The binder covers a largely hydrophobic surface on an ATP-dependent DNA ligase from Mycobacteriales, made up of a β-sheet, its exposed edge and the neighboring helices. The target sequence may represent a single domain of the enzyme.

Target: MADHDVRFSASRVRVAGIDFEFDVAIDGRTLGTLYVSEGNLQWRPKHGQKRIPISWKEFAEWAES

Starting binder: DPNDDERARLDGTDEDGVSFSIRIYQSRDDPNRWRLRFARDDGSPARYVYANSLEKAYFFAILGLADLAAPAIPAGQTTNFDFNGGLTVSAKRS

Computed backbone of the complex, before any changes:
């Protein structure tokens, strides 16, 4: 077992320009939208107007904390 | 692992008919230890990711869904994924 790939989706980049939007709800309550694209992540909280950029480095640091 | 409880799961099939699964387990011995199992029914080995909170496990599951289910999310359409355990995700591919 190896915990080595907290960015496993980015390591599987399929085609430049393919983007995903995930509207996330937990227990029936919308939390926000996760935007996944080549090279970055963005998060938009349910009540927020702006997407908050998250670098892969920032994500990895959070994931490992 | 027999000491882990399955807390959430998603089963799906991509456009080519290949089944995939995501399982989220919580350790009975350490409630802050979460394990995710990502698998495809195409002969590839299962992959495991660990998280130290439920929130992290959920976001790792969503990133795994992007990787595993890209062929199952038609461009321009919304596909709903319901993990048994409280997480639901409405996915759209541009």
């Amino acid at each position: 077992m190896a915990d080595h790939d907290v960015r496993f989706s980015a390591s599987r980049v399929r085609v430049a320009g393919i983007d995903f939007e995930f509207d996330v709800a937990i227990d029936g309550r919308t939390l926000g939208t996760l935007y996944v694209s080549e090279g970055n992540l963005q998060w938009r909280p349910k009540h927020g107007q702006k997407r908050i950029p998250i670098s892969w480095k920032e994500f990895a640091e959070w994931a490992e904390s | 692992d027999p000491n882990d409880d399955e807390r959430a799961r998603l089963d799906g099939t991509d456009e080519d008919g290949v089944s995939f699964s995501i399982r989220i387990y919580q350790s009975r011995d350490d409630p802050n230890r979460w394990r995710l199992r990502f698998a495809r029914d195409d002969g590839s080995p299962a992959r495991y990711v660990y998280a130290n909170s439920l929130e992290k496990a959920y976001f790792f599951a969503i990133l795994g869904l992007a990787d595993l289910a890209a062929p199952a999310i038609p461009a321009g359409q919304t596909t709903n994924f319901d993990f048994n355990g409280g997480l639901t995700v409405s996915a759209k591919r541009s």

At the start, the binder's helix lies across this surface, while its last strand pairs with the target's edge from D19 to D27. None of these binders was made or tested, so all structures and binding effects are computed predictions. Each mutant is built from and compared with the parent sequence, meaning the best design so far. Substitutions are always in the binder.

Does S to N at position 94 reduce predicted binding to the target?

Prediction: No, binding holds, and the parent sequence stays. At the binder's C-terminus, S94 forms a backbone hydrogen bond with target D19. Asparagine keeps it and adds hydrogen bonds to target E21 and the backbone of target I18. Such bonds may be worth little at a chain end, where water competes for them.

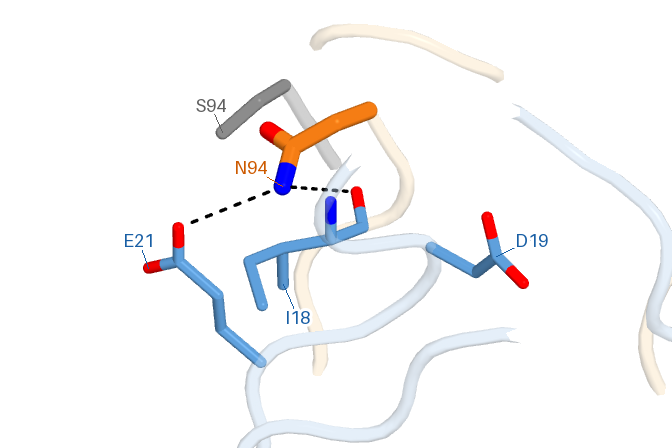
S to N at position 94, with the old side chain in gray, the new one in orange and target I18, D19 and E21 in blue. Only one of the repeated predictions is pictured each time, with dashes for its possible hydrogen bonds; a bond that most other predictions lack is treated as absent in the text.

Could you check whether I to Q at position 62 gives the target a stronger predicted partner than the parent sequence?

Prediction: No, a far weaker one. I62 extends from the binder's helix onto target F22 and V24, and the mutant has no reliable modelled placement. Glutamine probably puts a polar amide where the target offers only hydrocarbon.

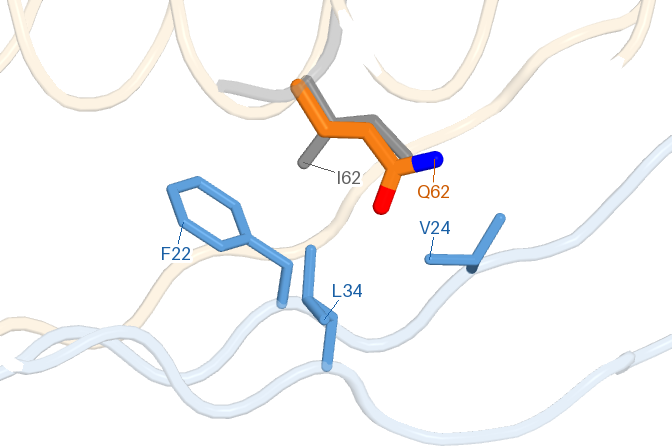
I to Q at position 62, with target F22, V24 and L34.

How does predicted binding shift, if at all, with K to N at position 56?

Prediction: It shifts sharply downward. K56, in the helix, rests against target W62 and A63 and hydrogen-bonds to target S65 and the backbone of W62. With asparagine, the complex cannot be modelled confidently. The shorter side chain probably cannot reproduce lysine's combination of nonpolar stem and far-reaching polar tip.

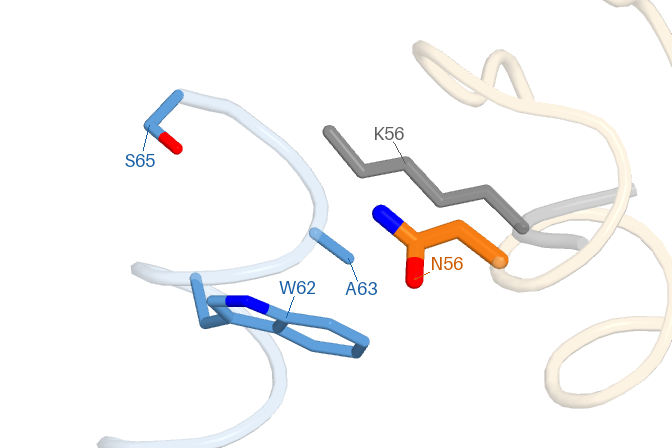
K to N at position 56, with target W62, A63 and S65.

Does L to M at position 87 reduce predicted binding?

Prediction: Yes, it reduces it. L87, in the pairing strand, only grazes target V24, A25 and I26, whereas methionine settles against V24 and I26. The closer contact does not explain the loss, and shows that touching more of the target need not improve a design.

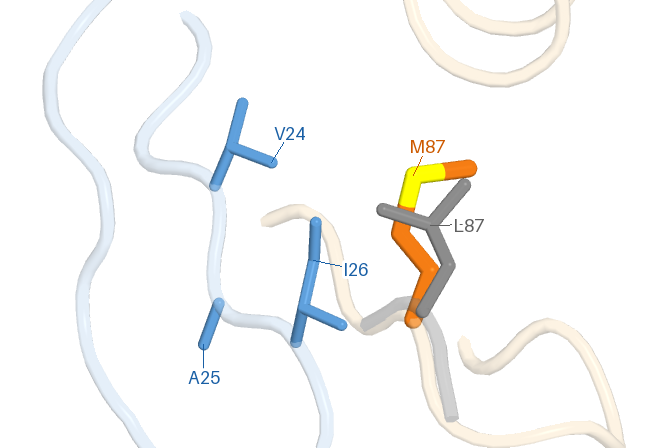
L to M at position 87, with target V24, A25 and I26.

Do L to W at position 65, A to V at position 66 and D to Q at position 67 together make a stronger predicted partner?

Prediction: No, a much weaker one. In the parent helix, L65 and A66 touch target F22, and D67 forms a salt bridge with target R12. No dependable binding arrangement emerges for the mutant. Crowding around F22 and loss of the charge pair are both plausible, but the three effects cannot be separated.

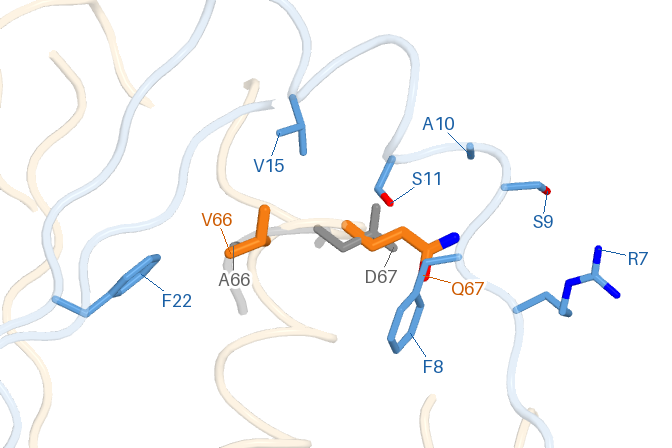
D to Q at position 67 and A to V at position 66, with target residues including F8, S9, V15 and F22.

Can you tell how modelled binding shifts, if at all, with L to V at position 65?

Prediction: It shifts steeply downward. Leucine lies against target F22, but valine hardly reaches the ring, and a new contact between binder S94 and target D19 does not compensate. Valine's shorter reach and poorer fit to a helix may both matter.

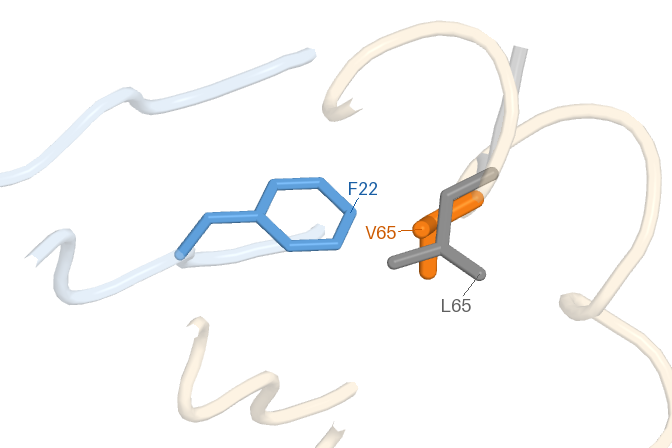
L to V at position 65, with target F22.

Does combining F to Y at position 60, G to K at position 64 and D to T at position 67 reduce predicted binding?

Prediction: Yes, greatly. In the parent helix, F60 meets target F59 and A63, G64 just brushes target S9, and D67 pairs with target R12. The mutant's position on the target is uncertain. A buried hydroxyl, a long side chain replacing glycine or the missing salt bridge could each contribute.

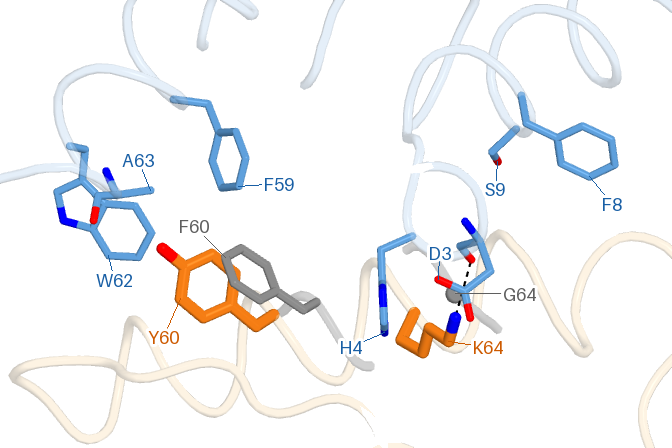
F to Y at position 60 and G to K at position 64, with target residues including F8, S9, F59 and A63.

Is a mutant with F to L at position 60, L to N at position 65 and K to D at position 92 expected to be a stronger partner?

Prediction: No, a far weaker one, with no convincing modelled complex. The substitutions remove the ring beside target F59 and A63, make a neighbor of target F22 polar, and put an acid where binder K92 forms a salt bridge with target E21. Each looks unfavorable, though none is isolated here.

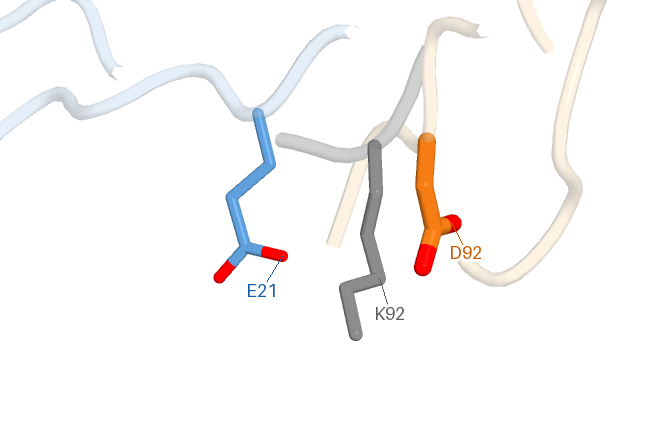
K to D at position 92, with target E21 and the mutant overlaid on the parent's pose.

How does computed binding shift, if at all, with S to H at position 90?

Prediction: It doesn't shift appreciably, and the starting design remains the parent sequence. Both residues make the same backbone hydrogen bond from the pairing strand to target D23, which may explain the tolerance. Binder A70 loses contact with target F20 at no evident cost.

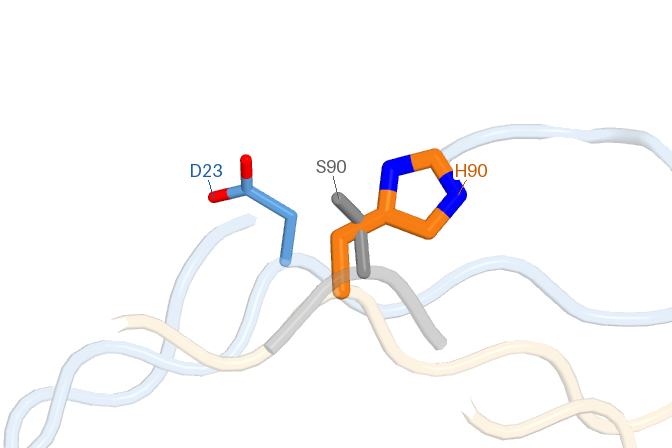
S to H at position 90, with target D23.

Does T to I at position 88 reduce predicted binding?

Prediction: No, it increases it, and this mutant becomes the parent sequence. The backbone hydrogen bond to target A25 persists, while binder L63 gains a contact with target V36. Isoleucine keeps the β-branched shape that suits a strand and may help seat the binder, though its own contacts do not explain the gain.

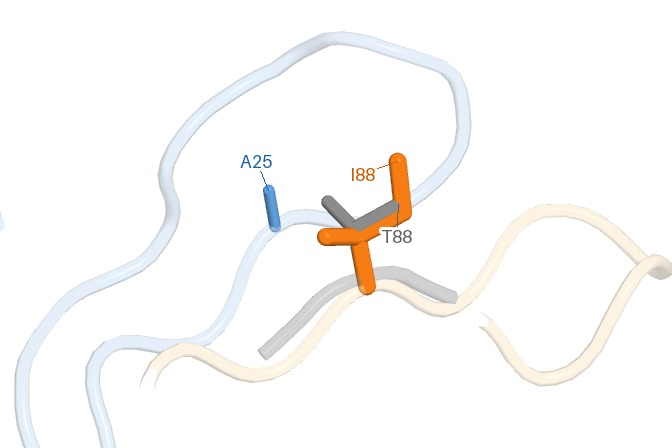
T to I at position 88, with target A25.

Could you check whether E to L at position 55 gives the target a stronger predicted partner?

Prediction: Yes, a stronger partner, and L55 joins I88 in the parent sequence. Both glutamate and leucine lean from the helix against target W62, but leucine probably suits the ring better because it brings no charge to bury. Elsewhere, binder R47 gains a hydrogen bond to target S9.

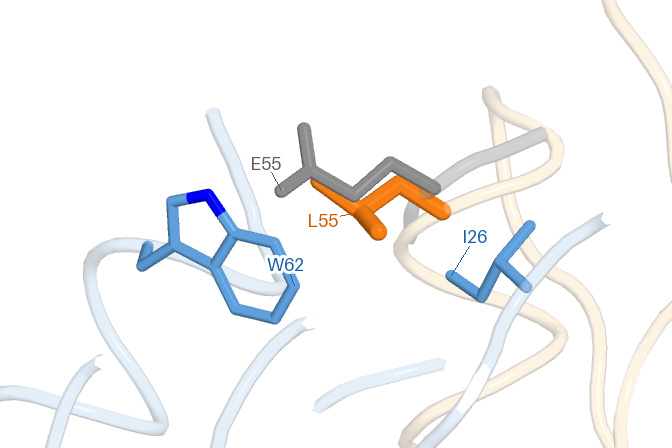
E to L at position 55, with target I26 and W62.

Which way does predicted binding shift, if at all, with G to D at position 86?

Prediction: It shifts downward. This loop position keeps its backbone hydrogen bond with target D27, but now places a negative charge beside that aspartate. Repulsion, or the loss of glycine's backbone freedom, may outweigh a new contact between binder L54 and target I26.

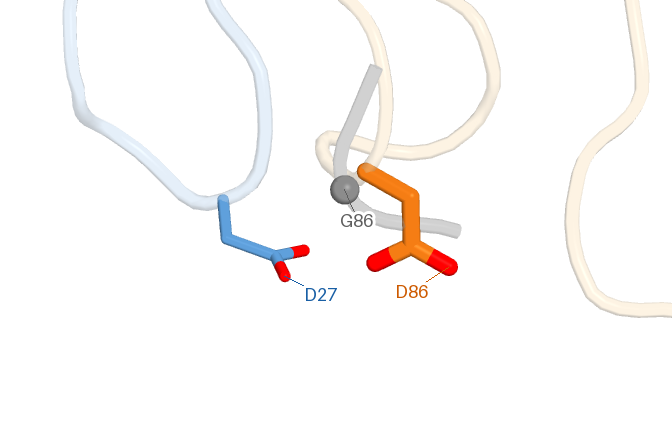
G to D at position 86, with target D27.

Does R to N at position 47 reduce modelled binding?

Prediction: No, binding holds, and the parent sequence is unchanged. R47, in the binder's fourth strand, touches and hydrogen-bonds to target S9, while asparagine rests against target F8 instead. Either the exchange is about even or neither contact contributes much.

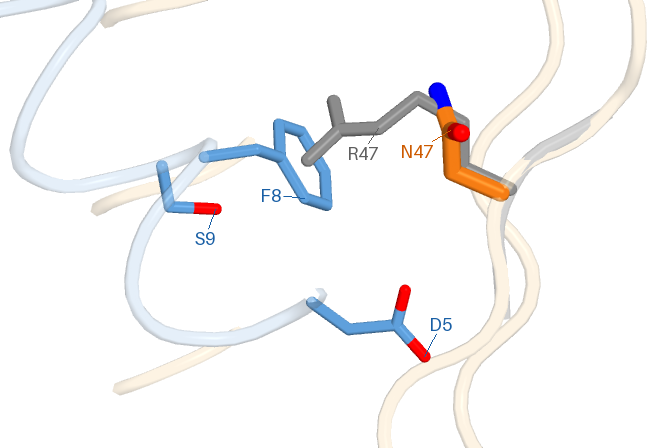
R to N at position 47, with target D5, F8 and S9.

Would L to P at position 65 give the target a stronger predicted partner?

Prediction: No, a much weaker one. L65 contacts target F22, and with proline the binder cannot be placed reliably. Like valine, proline lacks leucine's reach, and it probably also distorts the helix because it cannot donate a backbone hydrogen bond.

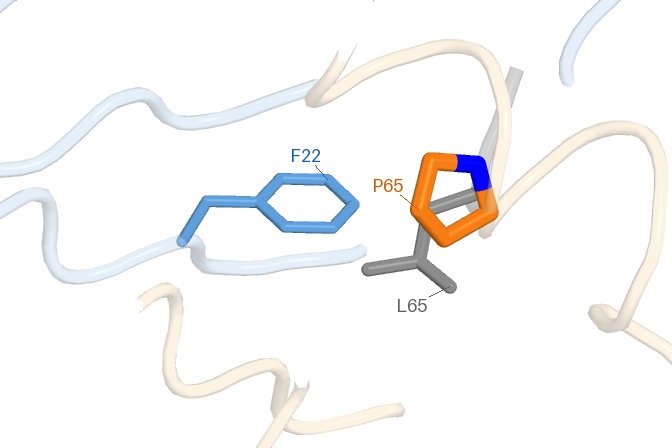
L to P at position 65, with target F22.

Can you tell how predicted binding shifts, if at all, with V to R at position 89?

Prediction: It shifts far downward. V89 meets target F22 from the pairing strand, and the mutant yields no trustworthy complex. A long, charged side chain probably cannot be accommodated in this nonpolar space.

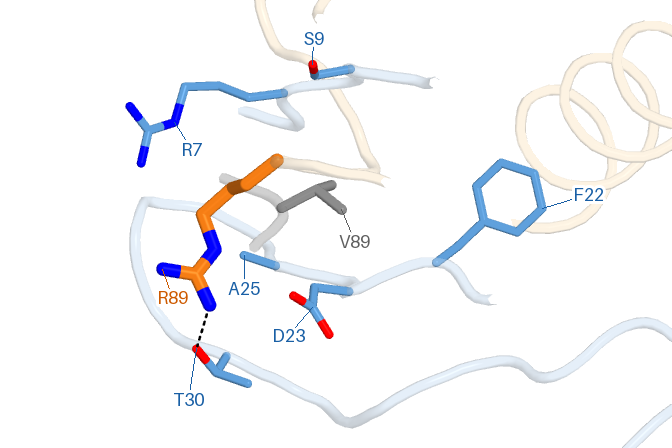
V to R at position 89, with target residues including F22, D23 and A25.

Does S to L at position 90 reduce predicted binding?

Prediction: Yes, severely. S90 shares a backbone hydrogen bond with target D23, and leucine leaves the binder's placement in doubt. Histidine is tolerated here, so size alone is an unlikely cause, and the contacts offer no explanation.

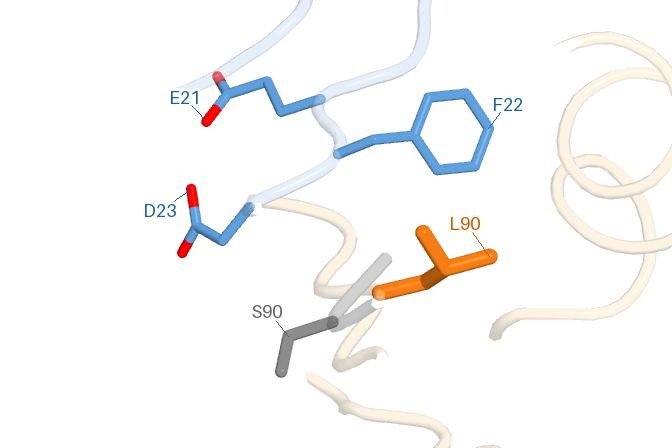
S to L at position 90, with target E21, F22 and D23 and the mutant overlaid on the parent's pose.

Is A to E at position 91 expected to give the target a stronger partner?

Prediction: No, a far weaker one. A91 lies on the same strand face as binder V89, with its methyl group against target F22. The mutant has no well-defined bound arrangement, probably because glutamate forces both bulk and charge into a hydrophobic site.

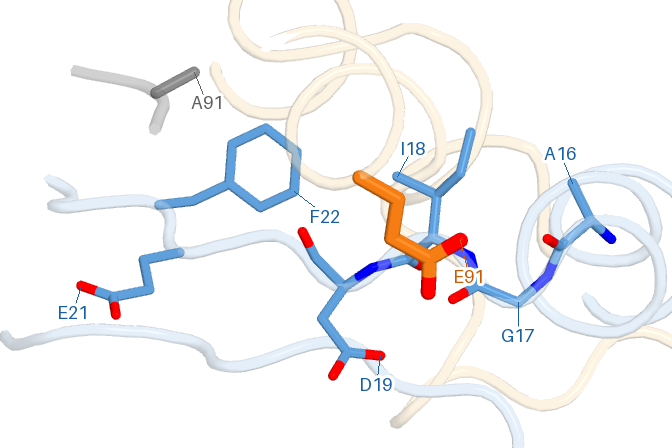
A to E at position 91, overlaid on the parent's pose, with target residues including I18, D19, E21 and F22.

How does predicted binding shift, if at all, with S to D at position 27, F to L at position 38 and L to V at position 68?

Prediction: It shifts upward, and all three are carried forward. These positions lie in a loop, the third strand and the helix, respectively, and none touches the target consistently in parent or mutant. Elsewhere, binder K92 lies against target E21 and regains the salt bridge seen at the start, binder S94 gains a hydrogen bond to E21, and binder R47 loses its bond to target S9. The benefit is presumably indirect and cannot be credited to any one substitution.

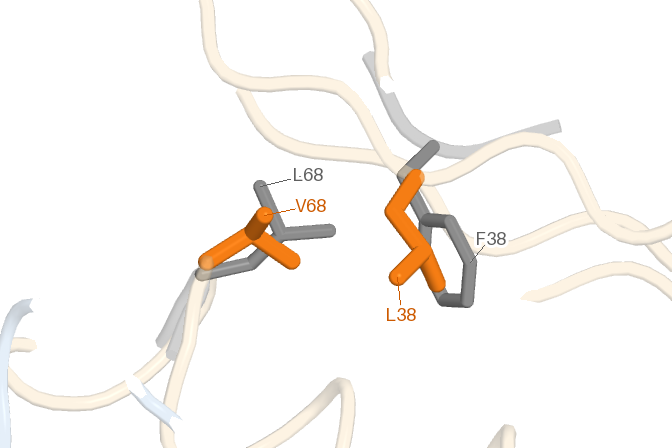
F to L at position 38 and L to V at position 68, with no target residue near enough to be drawn.

The best design overall is this mutant, which carries D27, L38, L55, V68 and I88 and is predicted to bind far better than the starting binder.

Final binder: DPNDDERARLDGTDEDGVSFSIRIYQDRDDPNRWRLRLARDDGSPARYVYANSLLKAYFFAILGLADVAAPAIPAGQTTNFDFNGGLIVSAKRS

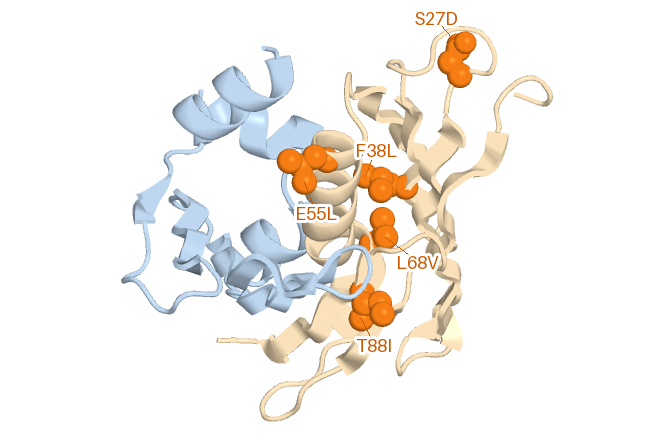
The whole final complex, with the target in pale blue, the binder in pale orange and side chains that differ from the start as orange spheres.

For this target, the predictions favor a close hydrophobic fit around target F22, supplied by binder I62, L65, V89 and A91. Further along the helix, binder F59, F60 and L63 cover a nonpolar patch that includes target V36, W43, W56 and F59. Near target W62, leucine is preferred to glutamate at position 55, and the long lysine to asparagine at position 56. The target's sheet edge takes backbone hydrogen bonds from binder positions 86, 88, 90, 92 and 94, with isoleucine favored over threonine at 88 and a positive K92 facing target E21.

The predictions argue against polar or charged side chains around target F22, shorter or helix-disrupting residues at position 65, an acid beside target D27, methionine at 87 and leucine at 90. They reward keeping the nonpolar core and strand pairing intact more consistently than adding contacts at the margins.